# A minibinder interface on a Prevotella DUF1016 domain

A histidine sits among aromatic and aliphatic side chains at this site on the DUF1016 N-terminal domain-containing protein from Prevotella. The binder is a helical minibinder of 70 residues. All structures are computed models, and all binding outcomes are predictions drawn from them rather than measurements.

Target sequence: MSINKDLANATQEQEFTEVVNIIVQHRSKASRTINEQSLLCAWYVGGYVSKKLKREEWGSKVVSQLSEYIRSKRPDIKGFSKRNLYNMVMFYDEYSSETFAATIRKYMTDKFVQSETAQIGLEQENAIIVQSGTAQFVQLQTGQMPNILTLTTLTNHIEILCRRNTTGTNATAVKRVLPVLFNRR

Starting binder sequence: MEELLKAMIKSAPEIVKNSEGLTKNQIPFLFYAAFIKNAKAMGMPDLDDESASKEFAKMLEAIEKELKKQ

Backbone model:
């Protein structure tokens, strides 16, 4: 093999690597977008159901009826069993507190996401008017999901919240290290 | 990675203080947010979510080992 052929192969390898990087970059963005929308759906559906349950407008029977209604009217929509609806409620209830949002904002001030449809529903139930006439600036709004939650999937969030005996999650790892971190003097 | 480790250890008392009033499930996300903030401040490249999660797990192990030496 000549030196010129080795240099040509190295140049082509670099060119192929550049193409692979383009492919990987866009595949990763697509996966993040899908995960973000999945979490937003669970957040706003969970928030809607949560508020109905907390206001005693819905009981457990109505949540079952919602699951059956979705299955009947939109059989193309999957993943909204009664169990999964309650999982979405649990996800929303855990992470929707003002205390959590305010604390996260100290580290990630512009990392909140929202949906116009779900925001309208939450505003009807509990909202103080949060939008300025001059800008869509929102420091903290009821119904905004902290973007840090997109770190993992809804499935992993549910495992964390149910305290299942799992390995390899960031939440489990932090819980193992917390005693060491909190007890340093 | 060594400088990120030092930054996380330096930040840890503030992170612990800011975790007051948070649930056990919420606290890990505060630490992850701090990890992302420190990594960006050092000019580390953006990682996809899976890669960032793996690096955070490695960071936690390094923090644990370093603090146990003391």
């Amino acid at each position: 093999m000549s030196i010129n052929k080795d240099l040509a192969n190295a140049t082509q390898e670099q060119e192929f690597t550049e193409v692979v990087n383009i492919i990987v970059q866009h595949r990763s963005k697509a996966s993040r977008t899908i995960n973000e929308q999945s979490l937003l759906c669970a957040w706003y559906v969970g928030g809607y159901v949560s508020k109905k349950l907390k206001r005693e407008e819905w009981g457990s029977k109505v949540v079952s009826q919602l699951s059956e209604y979705i299955r009947s009217k939109r059989p193309d929509i999957k993943g909204f069993s009664k169990r999964n609806l309650y999982n979405m409620v649990m996800f929303y209830d855990e992470y929707s507190s003002e205390t959590f949002a305010a604390t996260i904002r100290k580290y990630m001030t512009d990392k909140f996401v929202q949906s116009e449809t779900a925001q309208i529903g939450l505003e009807q139930e509990n909202a103080i008017i949060v939008q300025s006439g001059t800008a869509q600036f929102v420091q903290l709004q009821t119904g905004q999901m902290p973007n840090i939650l997109t770190l993992t999937t809804l499935t992993n969030h549910i495992e964390i919240l149910c305290r299942r005996n799992t390995t390899g999650t960031n939440a489990t790892a932090v819980k193992r290290v917390l005693p060491v971190l909190f007890n340093r003097r | 990675m060594e400088e990120l480790l030092k930054a996380m250890i330096k930040s840890a008392p503030e992170i612990v203080k800011n975790s007051e009033g948070l649930t056990k499930n919420q606290i890990p996300f505060l630490f992850y947010a701090a990890f992302i903030k420190n990594a960006k401040a050092m000019g580390m490249p953006d990682l996809d979510d899976e890669s960032a999660s793996k690096e955070f797990a490695k960071m936690l192990e390094a923090i644990e080992k370093e603090l146990k030496k003391q």

Mutations are always in the binder. Each mutant is built on and compared with the baseline, the best design up to that point.

## The central pocket and its surroundings

The Ala12Asn + Phe29Arg + Leu67Phe mutant is predicted to bind far more weakly than the baseline. No reliable complex emerges. Phe29, in helix 2, normally fills a pocket formed by target Tyr95, Phe100, Ile148, Leu149, Leu151 and His157. Burying a charge there is probably costly, although the other mutations may contribute.

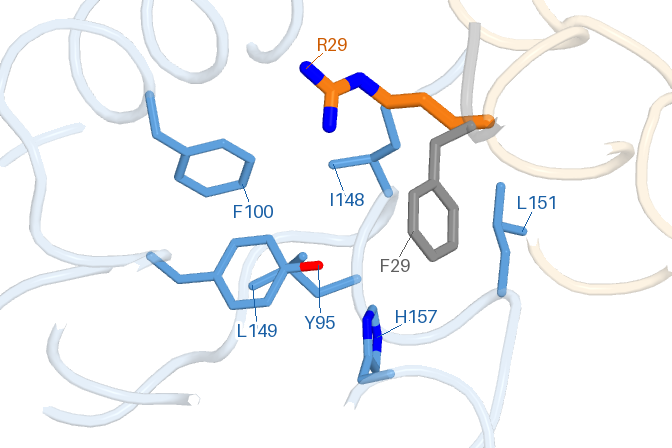
Phe29Arg beside target Tyr95, Phe100 and His157, with the old side chain gray, the new one orange and target residues blue, as in all close-ups. Here and below, any dashes link polar atoms that lie close in one sampled model; the text counts only contacts that most of the models share.

With Lys24Glu + Ser53Asn, predicted binding drops. Glu24 replaces a like-charge approach to target Arg163 with a salt bridge to Lys175, while position 53 moves its hydrogen bond from target Asn170 to Asn156. These exchanges look reasonable, but the pose shifts, separating binder Leu30 from target Tyr107 and binder Leu67 from target Arg184.

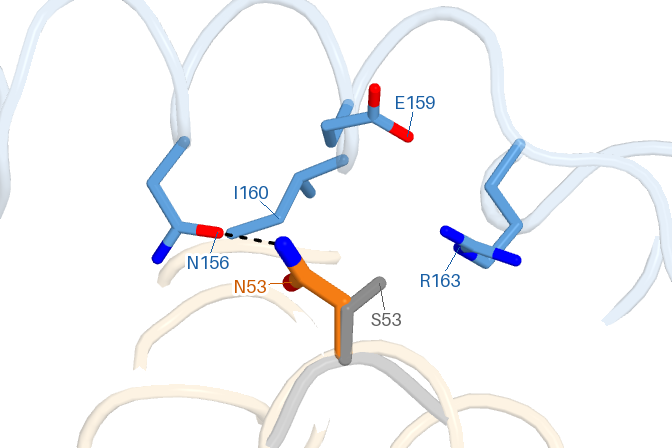
Ser53Asn near target Asn156, Glu159 and Ile160, with the old binder laid onto the new pose.

The Pro28Leu + Lys37Gln + Ser53Asn mutant performs better than the baseline in the model. Position 28 moves from target Val174 to Asn170, and position 37 from Tyr107 to Phe112 and Leu151. Asn53 again hydrogen-bonds to target Asn156, and binder Asp49 bonds to Thr153. Replacing proline may also steady helix 2, but no mutation is isolated. All three carry forward.

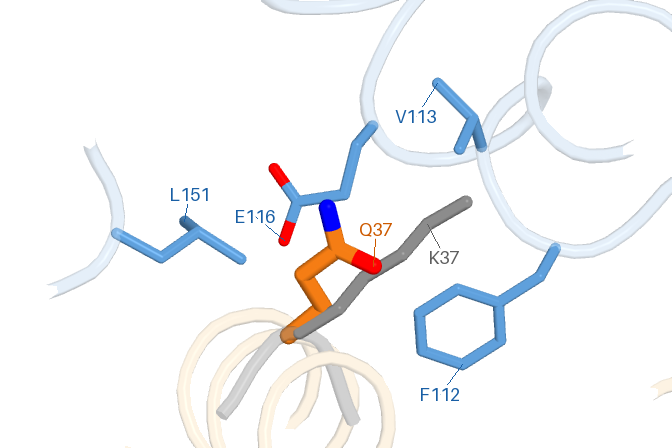
Lys37Gln near target Phe112 and Leu151, with the old binder laid onto the new pose.

## Contacts along the binder helices

Asn38Asp + Leu67Glu produces predicted binding equivalent to the baseline, which stands. Position 38 has no lasting target contact either way. Glu67, late in helix 3, gives up leucine's contacts with target Val180, Leu181 and Arg184. These appear dispensable, or are offset by new packing from binder Leu28, Leu60 and Glu64.

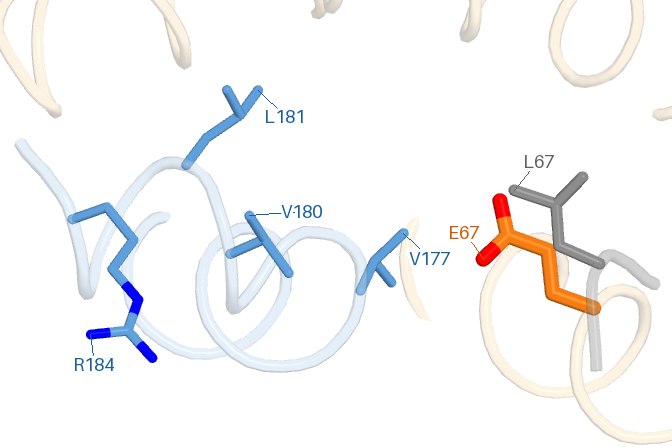
Leu67Glu beside target Val180, Leu181 and Arg184.

For Gln26Asp + Asn38Gln, computed binding is much weaker, and the binder has no dependable placement. Gln26 in helix 2 hydrogen-bonds to the backbone of target Glu94 and rests against Tyr95 and Phe100. Aspartate is shorter, lacks a side-chain donor and brings negative charge toward Glu94, making it a likelier cause than the noncontacting position 38.

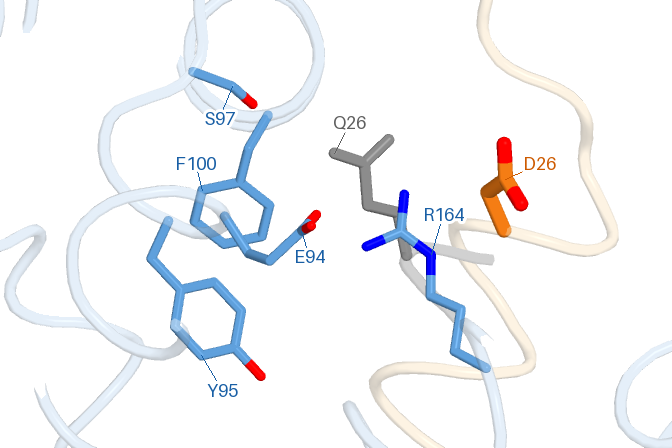
Gln26Asp near target Glu94, Tyr95 and Phe100.

Given Ile15Glu + Leu30Ala + Ala41Leu, predicted binding falls sharply, again without a trustworthy complex. In the baseline, Ile15 lies against target Tyr107 and Leu30 against Phe100, while Ala41 has no regular partner. Charging one nonpolar contact and shortening another plausibly strips cover from these aromatic rings.

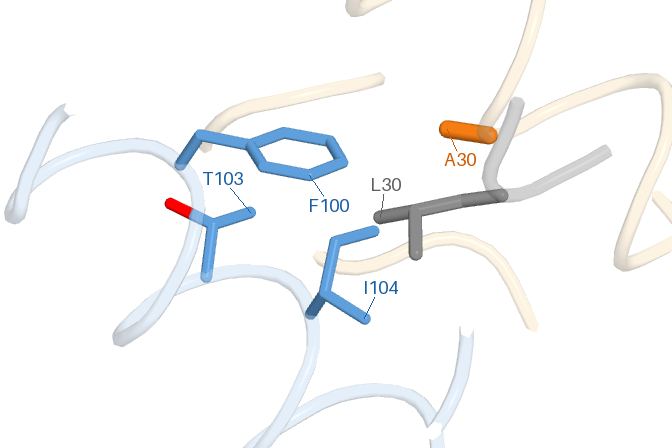
Leu30Ala beside target Phe100, Thr103 and Ile104.

## The loop and the start of helix 2

The Gly21Ser + Lys24Glu mutant outperforms the baseline in the prediction. Loop position 21 only grazes target Thr99 before and after. Glu24 trades lysine's contact with target Val174 for a salt bridge to Lys175, and binder Asn25 gains hydrogen bonds to Glu94 and Arg163. Lys24Glu earlier accompanied a loss, so its value may depend on its neighbors. Both mutations are retained.

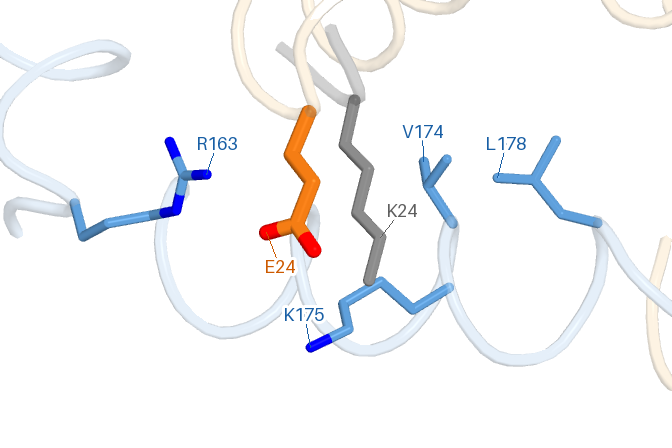
Lys24Glu near target Arg163, Val174 and Lys175.

Glu24Gln + Gln26His yields far looser predicted binding and no credible pose. Neutral Gln24 cannot keep the salt bridge to target Lys175, and a histidine ring may be unable to reproduce the bond from Gln26 to the target Glu94 backbone. Either could account for the loss.

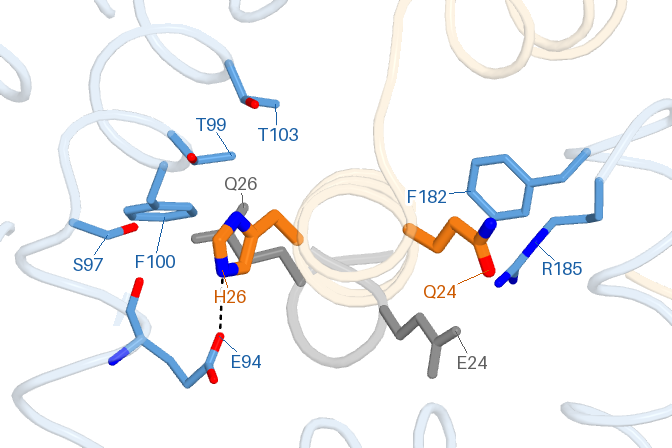
Gln26His and Glu24Gln, with target Glu94, Phe100 and Phe182.

## Pocket and helix 3 contacts

The Glu14Gln + Ser21Glu + Phe29Glu mutant has much weaker modeled binding than the baseline. Positions 14 and 21 remain marginal to the interface. Glu29 hydrogen-bonds to target Tyr95 and His157 but loses phenylalanine's contacts with Ile148 and Leu149. The new bonds probably cannot repay the cost of removing a carboxylate from water.

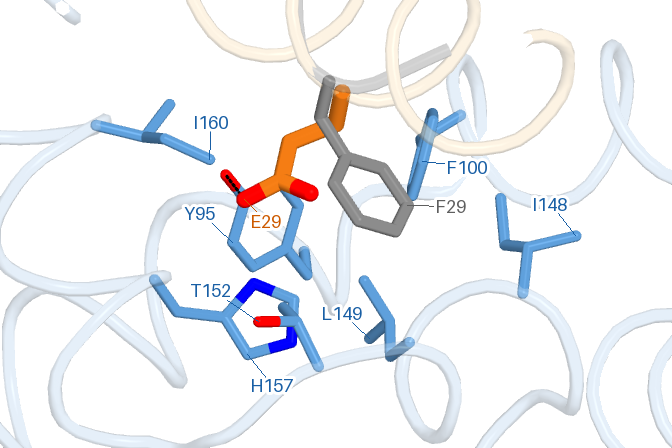
Phe29Glu among target Tyr95, Ile148, Leu149 and His157.

With Ala33Leu + Glu64Pro, expected binding drops steeply. Leu33 meets target Ile148 just as alanine does, gaining no new partner. Pro64 still touches target Val177 but forfeits the salt bridge to Arg176, and proline may distort helix 3. Binder Asn25 also loses its bond to target Arg163.

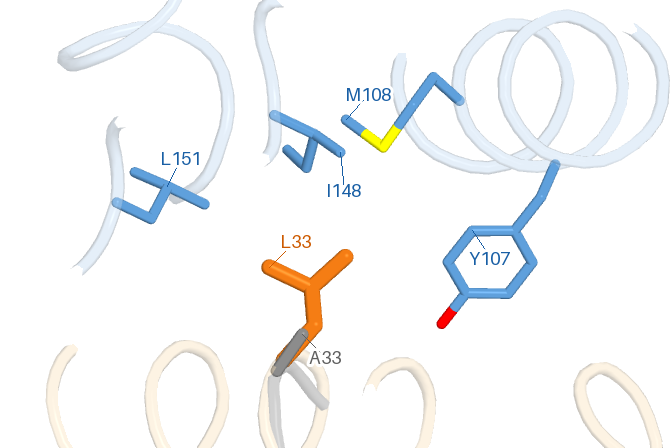
Ala33Leu beside target Ile148 and Leu151.

The Lys54Arg + Ala57Lys mutant fares worse than the baseline in the model. Arg54 loses a faint contact with target Thr166. Lys57 reaches target Thr169, whereas alanine only skims Thr166 and Asn170, and binder Ile15 returns to target Tyr107. These contacts do not explain the decline.

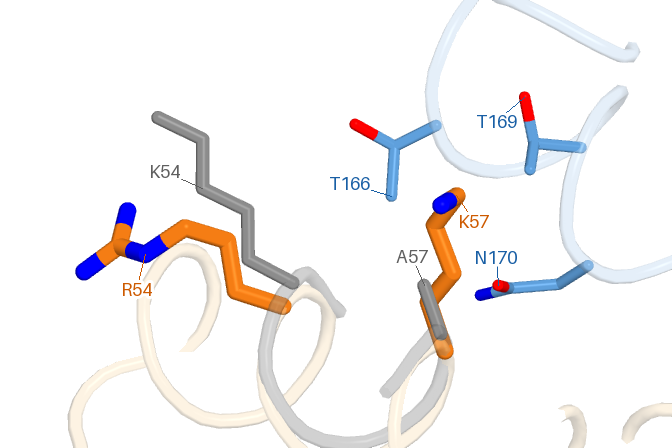
Ala57Lys and Lys54Arg near target Thr166, Thr169 and Asn170.

Pro13Lys + Ala57Gln produces tighter predicted binding. Lys13 in helix 1 rests against target Leu181, where proline has no lasting contact. Gln57 lies against both target Thr166 and Thr169, and binder Ile15 again meets Tyr107. A neutral amide may suit these threonines better than lysine, though the gain could equally come from position 13. Both mutations join the baseline.

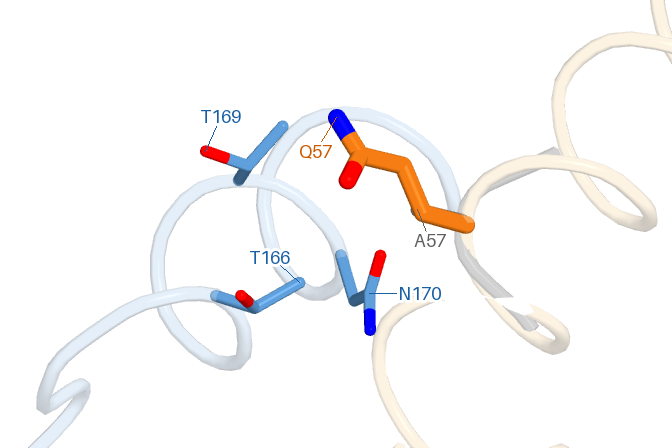
Ala57Gln near target Thr166, Thr169 and Asn170.

## Polar and nonpolar contacts across the site

For Asn25Asp + Ala41Thr, predicted binding is far weaker, and the pose shifts. Asn25 hydrogen-bonds to target Glu94 and Arg163 and touches Leu161, but Asp25 keeps none of these contacts. An amide can both donate and accept hydrogen bonds, whereas a carboxylate probably repels Glu94. Position 41 remains unengaged.

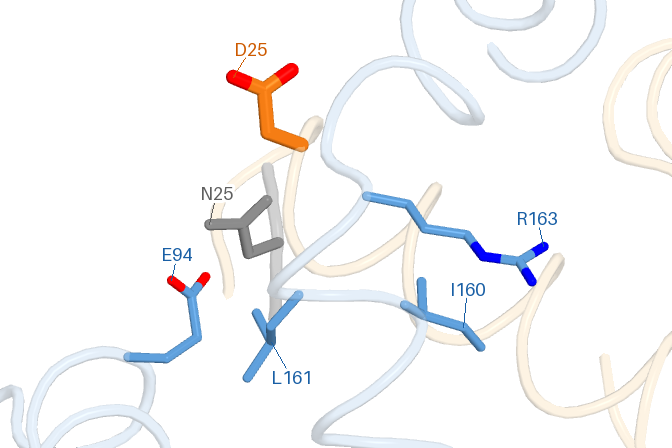
Asn25Asp near target Glu94, Leu161 and Arg163.

With Tyr32Arg + Leu67Phe, modeled binding stays level and the baseline stands. Tyr32 rests against target Thr152, which arginine only brushes. Phe67 keeps contact with target Val180 and Leu181 but loses Arg184. Both binder positions appear tolerant.

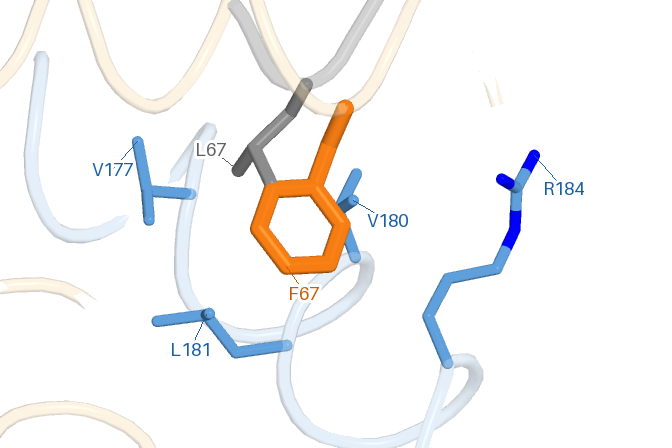
Leu67Phe beside target Val180, Leu181 and Arg184.

The Lys17Asn + Phe29Lys + Asn53Met mutant performs far worse in the prediction. Position 17 stays at the fringe, near target Arg185. Lys29 hydrogen-bonds to target His157 but leaves Ile148 and Leu149. Met53 touches target Thr152 and loses asparagine's bonds to Asn156 and Asn170. A charge in the pocket and lost polar anchoring may both contribute.

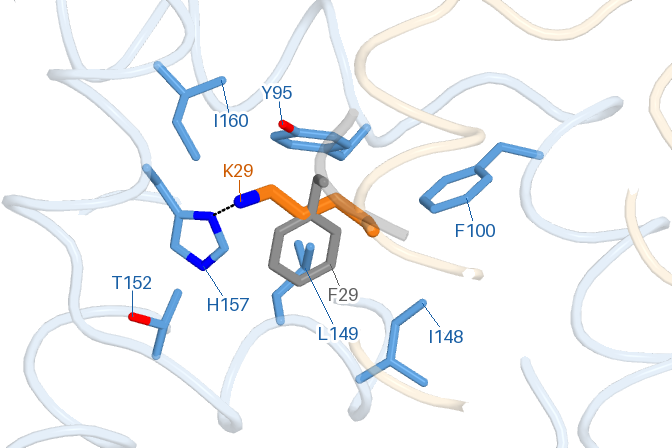
Phe29Lys among target Tyr95, Ile148, Leu149 and His157.

Lys13Glu + Phe29Ile gives much looser computed binding, with no convincing complex. Glu13 reverses the charge of a side chain lying against target Leu181. Ile29 is nonpolar, but smaller and branched, so the pocket may require phenylalanine's flat ring as well as its hydrophobicity. The two effects cannot be separated.

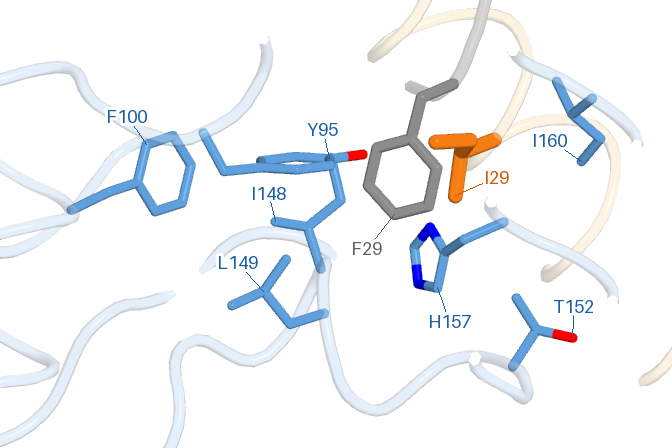
Phe29Ile among target Tyr95, Phe100 and His157.

The Ser21Arg + Lys54Gln mutant matches the baseline in predicted binding and is not retained. Arg21 meets target Thr99 as serine does, and Gln54, like lysine, only grazes Thr166. Both side chains probably remain largely in solvent.

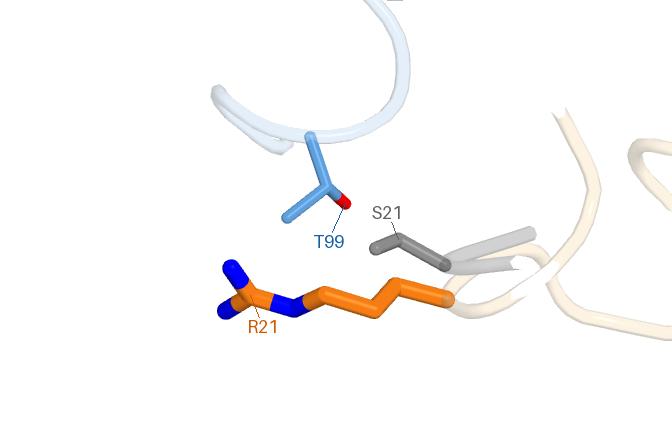
Ser21Arg beside target Thr99.

With Tyr32Leu + Leu67Phe, predicted binding is essentially unchanged, leaving the baseline in place. Leu32 gives up target Thr152 for glancing contacts with Asn156 and Ile160. Phe67 touches target Val180, Leu181 and Arg184, as leucine does, so the larger ring appears to add little.

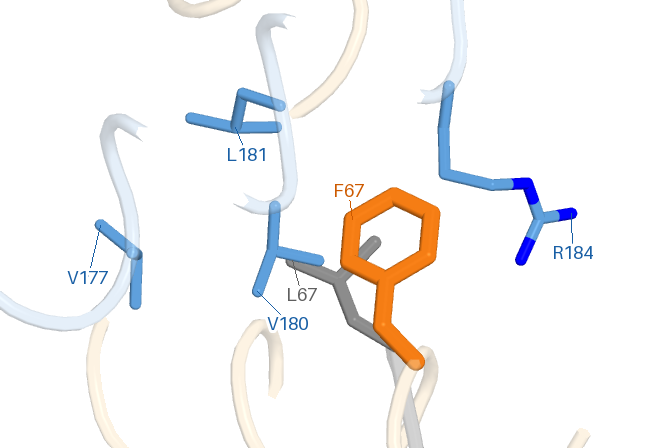
Leu67Phe near target Val177, Val180, Leu181 and Arg184.

## The assembled interface

The best design carries Pro13Lys + Gly21Ser + Lys24Glu + Pro28Leu + Lys37Gln + Ser53Asn + Ala57Gln. It is predicted to bind far better than the starting binder, with a confidently modeled interface.

Final binder sequence: MEELLKAMIKSAKEIVKNSESLTENQILFLFYAAFIQNAKAMGMPDLDDESANKEFQKMLEAIEKELKKQ

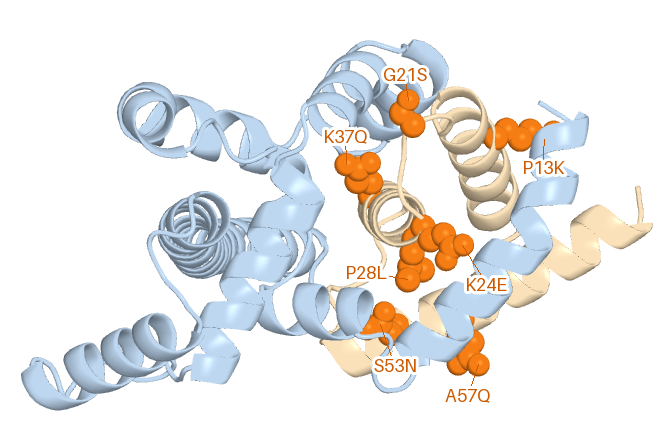
The whole final complex, with the target pale blue, the binder pale orange and side chains that differ from the start as orange spheres.

The predictions favor an interface centered on helix 2, although every inference rests on combined mutations. Binder Phe29 fills the pocket at target Tyr95, Ile148, Leu149 and His157, supported by nonpolar Leu30 against Phe100 and Ile15 against Tyr107. Neutral amides at binder positions 25 and 26 suit target Glu94, with Asn25 also reaching Arg163. Acidic side chains at 24 and 64 pair with target Lys175 and Arg176.

The models also favor binder Asn53 and Gln57 along the polar surface formed by target Asn156, Thr166 and Thr169, together with Lys13, Leu28 and Gln37. Binder positions 21, 32 and 67 tolerate varied side chains. The predictions argue against charged or branched replacements for Phe29, aspartate at 25 or 26, histidine at 26, loss of the nonpolar side chains at 15 and 30, and proline at 64.